Client: What surface does the binder cover on this UbiE/COQ5 family methyltransferase from Acidobacterium capsulatum?

Consultant: A patch of strands, neighbouring loops and the end of a helix. All structures and outcomes here are computed, not measured.

Client: The target's sequence is MHERIFRPEQAHRLEDPARLEWLPPHDIMQAMDVEPGQTIADVGAGTGYFTLPLARQIGLHGVVYAVDVQSEMLGWIREKIERDAVFNIQLVHAEAHATQLPEECCDLFFLANLWHELDDREATLHEAMRVLKPEGRIAILDWRPDVEREFGPPLDHRLSVESCVSELQQADFAATVIKDIGRYHWLVQGAR

The starting binder, 64 residues long, is MDEETKEFLREIKEIMDKMVEKGKPDREEFYAVLYYYYEKINKELVVIAYRFMQQFFLILRRLQ

The two are predicted to dock like this:
Amino acid sequence: MHERIFRPEQAHRLEDPARLEWLPPHDIMQAMDVEPGQTIADVGAGTGYFTLPLARQIGLHGVVYAVDVQSEMLGWIREKIERDAVFNIQLVHAEAHATQLPEECCDLFFLANLWHELDDREATLHEAMRVLKPEGRIAILDWRPDVEREFGPPLDHRLSVESCVSELQQADFAATVIKDIGRYHWLVQGAR
Amino acid sequence: MDEETKEFLREIKEIMDKMVEKGKPDREEFYAVLYYYYEKINKELVVIAYRFMQQFFLILRRLQ
């Protein structure tokens, strides 16, 4: 019986290279207007698929807070940091609704493929409002429910872009749907 | 210990002293020192300094 012993290099080998074709980080970061010097919370960072590209894009004058509830995921990100020498990343073991980040410290609060899994989306939006600078924004990238299930979670676990917009508006964000994100995802930004 | 390594450790200490004086983290100078020395000294020492300072940042944030 295989227990949960995952070596960090095995985590890297488990990442599907096809993901770069249908969810390229550069295109998503460009759509979110990620700029040098920004402070970004990568919430639900996982194995760091967006964490490292974000840190490279913002450069040493910026920082990415890689937030994840699973210390094991943060361990995999730490190994990528050390392997690739991308040091402007801070690992945060916390829940999305209680990140432990300072108030008004982030330009961007980013959730990739997490929105459909959150137990308390309202609490998470309140935490985003606390952590974001007055001119900051939340960005939510998640799976479309209206496409074939080739990748990602079961279709009935996915949430509609319209429901995300509604929840953002109820939390006092000015929501905007960003078009042309590819086949499998939608992206919504909320201005504080 | 070679001279580059001594200089690295002195710069780390100076950064820590400044953060203690201010009572809050200052990440920009720290990252710049890590990026500068990573190709100049033992890479494991740079990684250890990175790990140590992450805990130091956490301590400073909690004291505020």

Tell me what histidine in place of the binder's Tyr31 does to affinity.

Consultant: Lowers it sharply, by prediction. Tyr31, on the second helix, rests against the target's Val63, Phe87 and Asn88. With the smaller, more polar histidine ring, no reliable complex emerges.

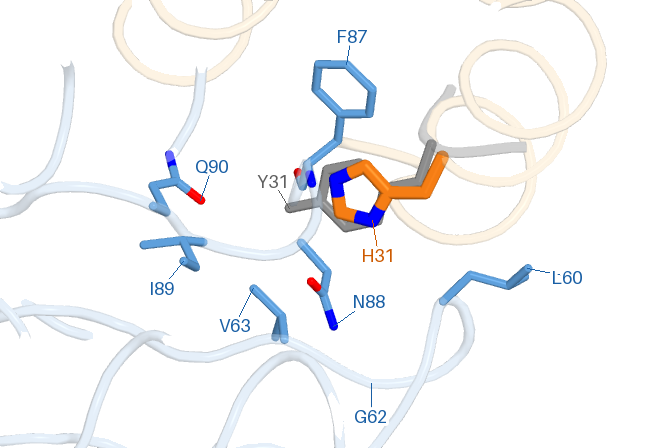
Histidine in place of Tyr31 near the target's Val63, Phe87 and Asn88, with the old side chain gray, the new orange and target residues blue. The close-ups each come from a single predicted structure, whose polar contacts are dashed; only those that persist from model to model count as bonds in the text.

Client: Does the variant with serine in place of Tyr31 hold on as well as the starting design?

Consultant: Yes, about as well, as modelled. Serine trades the packing for a hydrogen bond to the target's Phe87 backbone, while the binder's Gln54 loses its bond to the target's Ile89 backbone. The ring seems dispensable, perhaps if a new bond compensates.

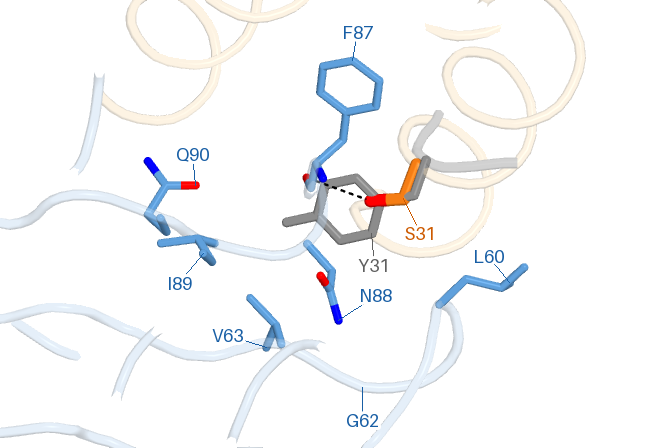
Serine in place of Tyr31, near the target's Val63, Phe87 and Asn88.

Client: With isoleucine in place of the binder's Tyr50, is binding tightened or loosened?

Consultant: Greatly loosened, the prediction says. From the third helix, Tyr50 lies against the target's Ile81 and Phe87 and hydrogen-bonds to its Ile89 backbone. Isoleucine cannot make that bond, and the binder's placement becomes uncertain.

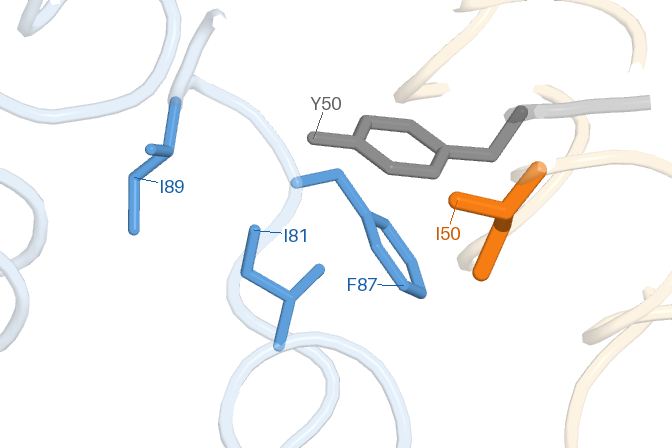
Isoleucine in place of Tyr50, near the target's Ile81, Phe87 and Ile89.

Client: What does lysine in place of the binder's Arg62 do to affinity?

Consultant: Leaves it essentially unchanged in the model. This third-helix arginine only grazes the target's Gln100. Lysine keeps the charge and makes no lasting contact, so little seems at stake.

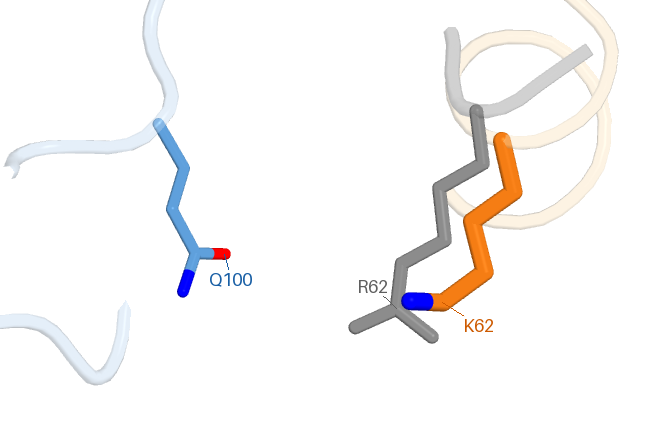
Lysine in place of Arg62, near the target's Gln100.

Client: Does the binder hold on as well with isoleucine in place of its Phe57?

Consultant: Yes, predicted binding is about level. On the third helix, Phe57 leans on the target's Gln90, which isoleucine merely brushes. That packing apparently adds little.

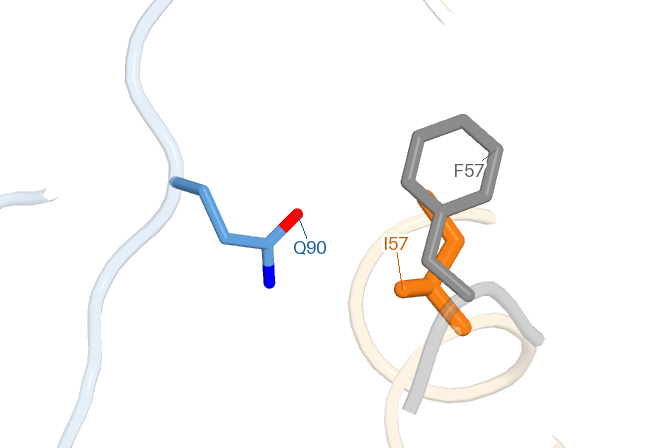
Isoleucine in place of Phe57, near the target's Gln90.

Client: Does valine in place of the binder's Tyr50 tighten or loosen binding?

Consultant: Loosens it greatly, by prediction. Valine is shorter still than isoleucine and equally lacks a hydroxyl for the target's Ile89 backbone. No dependable arrangement appears.

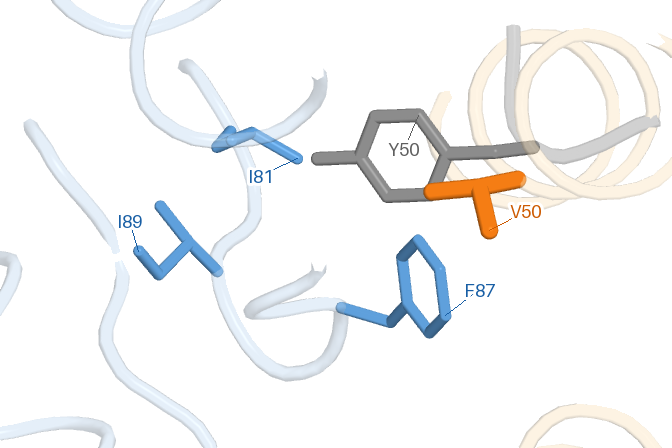
Valine in place of Tyr50, near the target's Ile81, Phe87 and Ile89.

Client: Tell me what glutamate in place of the binder's Tyr38 does.

Consultant: Expected affinity falls steeply. Tyr38, on the second helix, covers the target's Ala85 and Phe87. The variant finds no clear docking position, plausibly because a charge suits those nonpolar groups poorly.

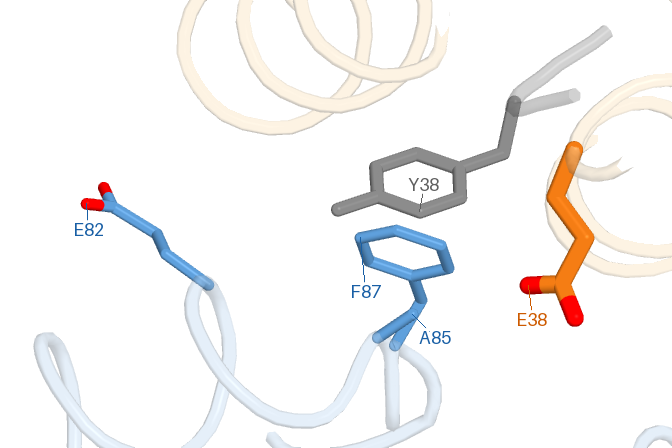
Glutamate in place of Tyr38, near the target's Glu82, Ala85 and Phe87.

Client: Is the hold as good with glutamine in place of the binder's Tyr50?

Consultant: No, it is modelled as far weaker, with the complex unresolved. Glutamine can hydrogen-bond, but has no ring to lay against the target's Ile81 and Phe87. Taken with isoleucine and valine, this suggests the position needs tyrosine's combination of reach, ring and hydroxyl.

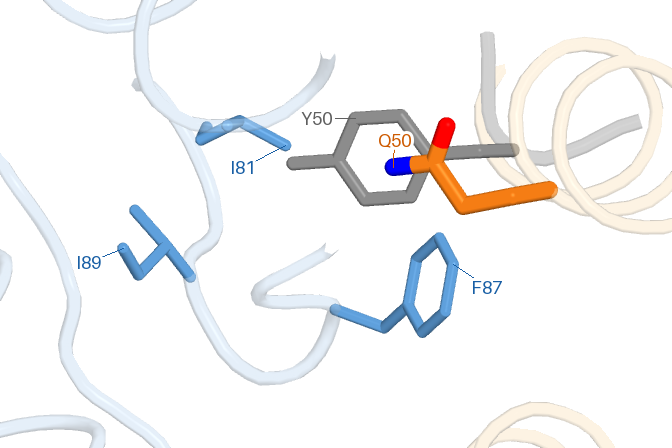
Glutamine in place of Tyr50, near the target's Ile81, Phe87 and Ile89.

Client: With arginine in place of the binder's Tyr35, is binding tightened or loosened?

Consultant: Much loosened, as computed. This second-helix tyrosine nestles against the target's Leu60, Val86 and Phe87, hydrogen-bonding to the Phe87 backbone and Asn88. Flexible, charged arginine probably cannot reproduce that fit, and no convincing complex forms.

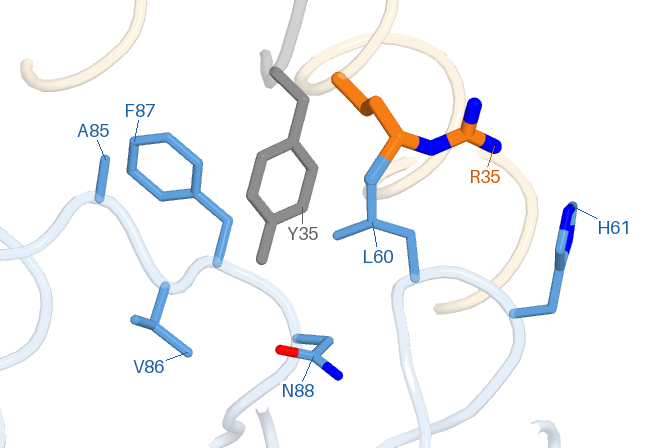
Arginine in place of Tyr35, near the target's Leu60, Val86, Phe87 and Asn88.

Client: What does aspartate in place of the binder's Glu28 do to affinity?

Consultant: Lowers it, the model indicates. Glu28, early in the second helix, touches and hydrogen-bonds to the target's His61. Aspartate keeps the charge but may fall short, being one carbon shorter. Its geometry is too uncertain to tell.

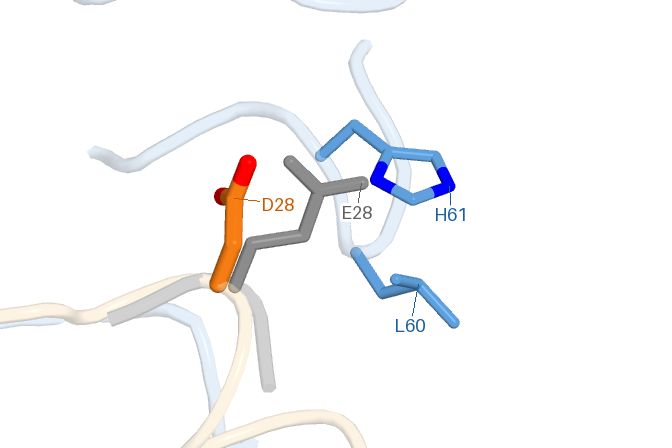
Aspartate in place of Glu28, near the target's Leu60 and His61.

Client: Does the binder hold on as well with tyrosine in place of its Val47?

Consultant: No, it is expected to hold less well. Val47, on the third helix, sits against the target's Glu82. A bulky ring may crowd that spot, though there is no trustworthy structure to confirm it.

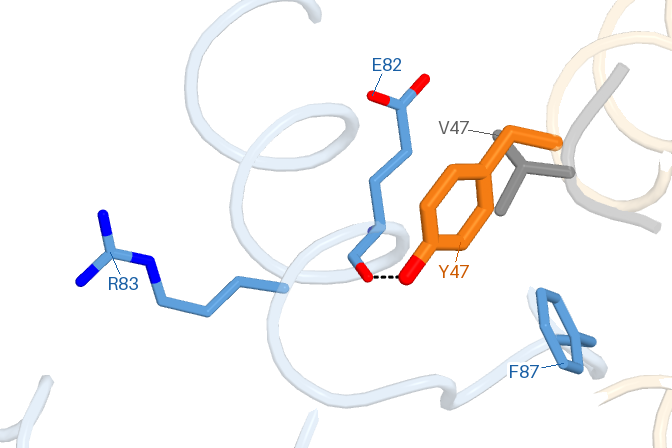
Tyrosine in place of Val47, near the target's Glu82, Arg83 and Phe87.

Client: Is binding tighter or looser with glutamate in place of the binder's Leu34?

Consultant: Far looser, by prediction. Leu34, on the second helix, presses on the target's Phe87, and burying a charge there is probably costly. The variant has no well-defined placement, and the starting design remains the incumbent.

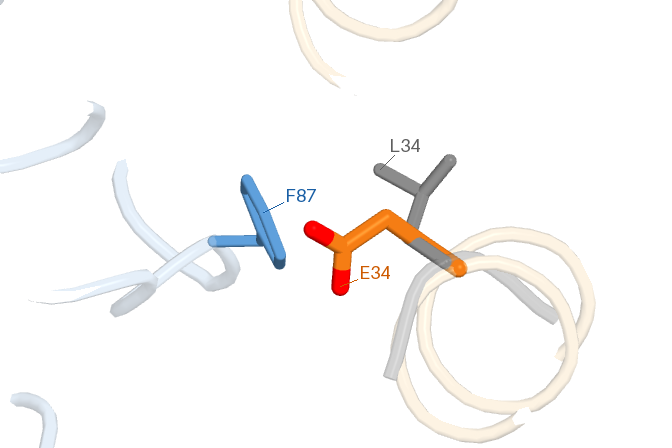
Glutamate in place of Leu34 near the target's Phe87, with the variant laid onto the earlier design's pose.

Client: Tell me what asparagine in place of the binder's Leu58 does to affinity.

Consultant: Raises it greatly, as modelled. Leu58, on the third helix, has no lasting target contact, whereas asparagine hydrogen-bonds to the target's Gln90 and Leu91 backbone. Its amide seems well suited to this strand's exposed polar groups. The binder's Gln54 also gains a bond from its backbone to Gln90 and packs against Leu91, and the binder's Arg61 bonds to the target's Gln100 backbone. This variant becomes the incumbent.

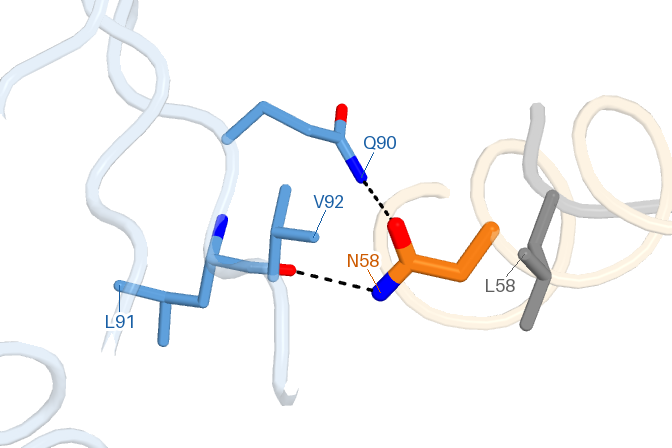
Asparagine in place of Leu58, near the target's Gln90, Leu91 and Val92.

Client: With Asn58 kept, does the binder hold on as well with leucine in place of its Glu28?

Consultant: No, predicted binding weakens. Leucine touches the target's His61 and Gly62 but loses the hydrogen bond to His61. The binder's Gln54 gives up its newly gained contacts, and its Arg61 shifts packing from the target's Leu101 to Gln100.

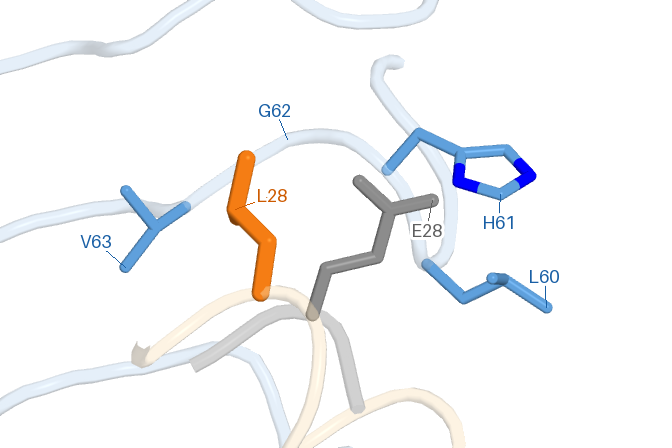
Leucine in place of Glu28, near the target's His61 and Gly62.

Client: Does methionine in place of the binder's Glu28 tighten or loosen binding?

Consultant: Loosens it, as computed. Methionine reaches the target's His61 without hydrogen-bonding to it, and the binder's Arg27 loses its bond to the target's Tyr65. Together, the mutations here suggest that both glutamate's length and its polar tip matter.

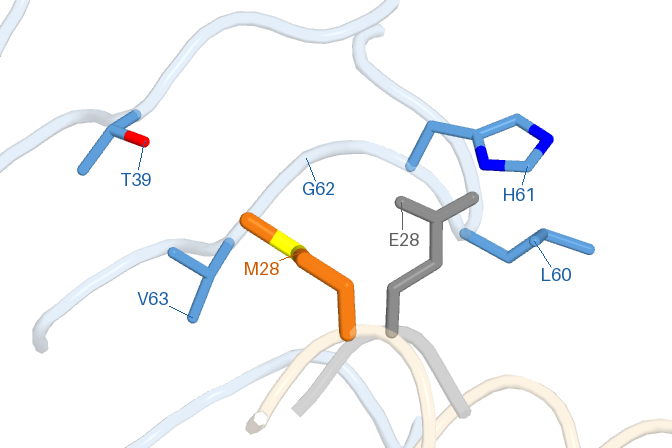
Methionine in place of Glu28, near the target's His61.

Client: What does leucine in place of the binder's Phe30 do to affinity?

Consultant: Lowers it sharply, by prediction. Neither side chain at this second-helix position keeps contact with the target. Yet the binder's Tyr35 loses its packing against the target's Val86 and Phe87, and the binder's Gln54 backbone loses its bond to the target's Gln90. Phe30 may brace the helices from within.

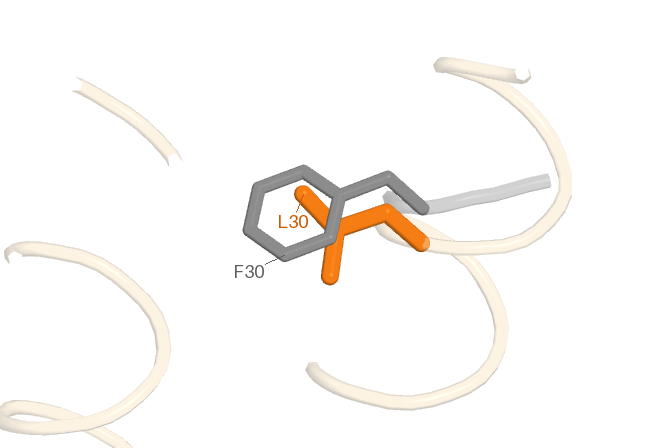
Leucine in place of Phe30, with no target residue close enough to be drawn.

Client: Does the variant with leucine in place of the binder's Arg61 hold on as well as the incumbent?

Consultant: Yes, and better, in the model. Late in the third helix, Arg61 lies along the target's Val92, Leu101 and Pro102 and bonds to its Gln100 backbone. Leucine keeps only Pro102. The binder's Arg27 switches its hydrogen bond from the target's Tyr65 to Gln90, while the binder's Gln54 loses bonds to Gln90 and the Leu91 backbone. A nonpolar side chain may suit proline, but the contacts do not really explain the gain. The mutation is kept.

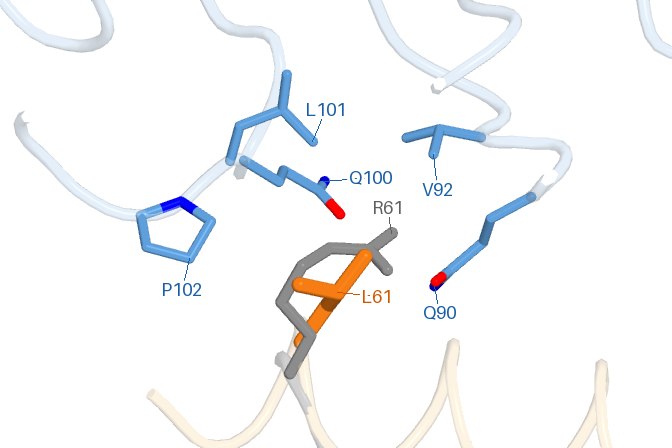
Leucine in place of Arg61, near the target's Val92, Gln100, Leu101 and Pro102.

Client: Which design is best overall?

Consultant: The one carrying Asn58 and Leu61, predicted to bind far better than the start, with a confidently modelled interface. Its sequence is MDEETKEFLREIKEIMDKMVEKGKPDREEFYAVLYYYYEKINKELVVIAYRFMQQFFNILLRLQ

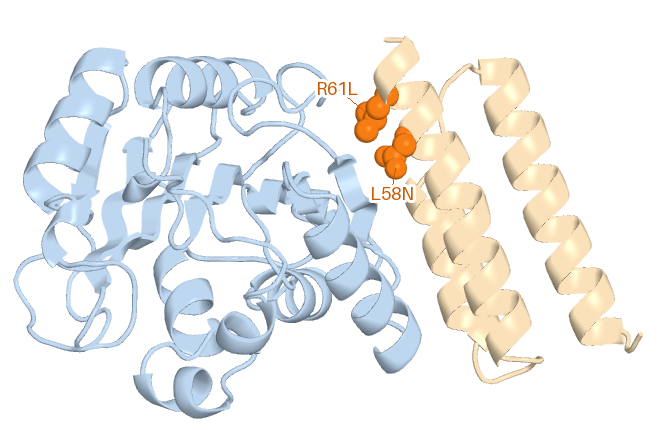
The whole final complex, target pale blue and binder pale orange, with Asn58 and Leu61 as orange spheres.

Client: What does this target want from a binder?

Consultant: The predictions favor surrounding the target's Phe87 with the binder's Leu34, Tyr35, Tyr38 and Tyr50, with Tyr35 and Tyr50 also bonding to the target's backbone. They favor Glu28 reaching the target's His61, Asn58 bonding to its Gln90 and Leu91, and Leu61 against its Pro102, along with compact Val47 and supporting Phe30 on the binder. Binder positions 31, 57 and 62 tolerate serine, isoleucine and lysine respectively. The predictions disfavor charges beside the target's Phe87 and, on the binder, histidine at 31, tyrosine at 47, and shorter or nonpolar replacements for Glu28 or Tyr50.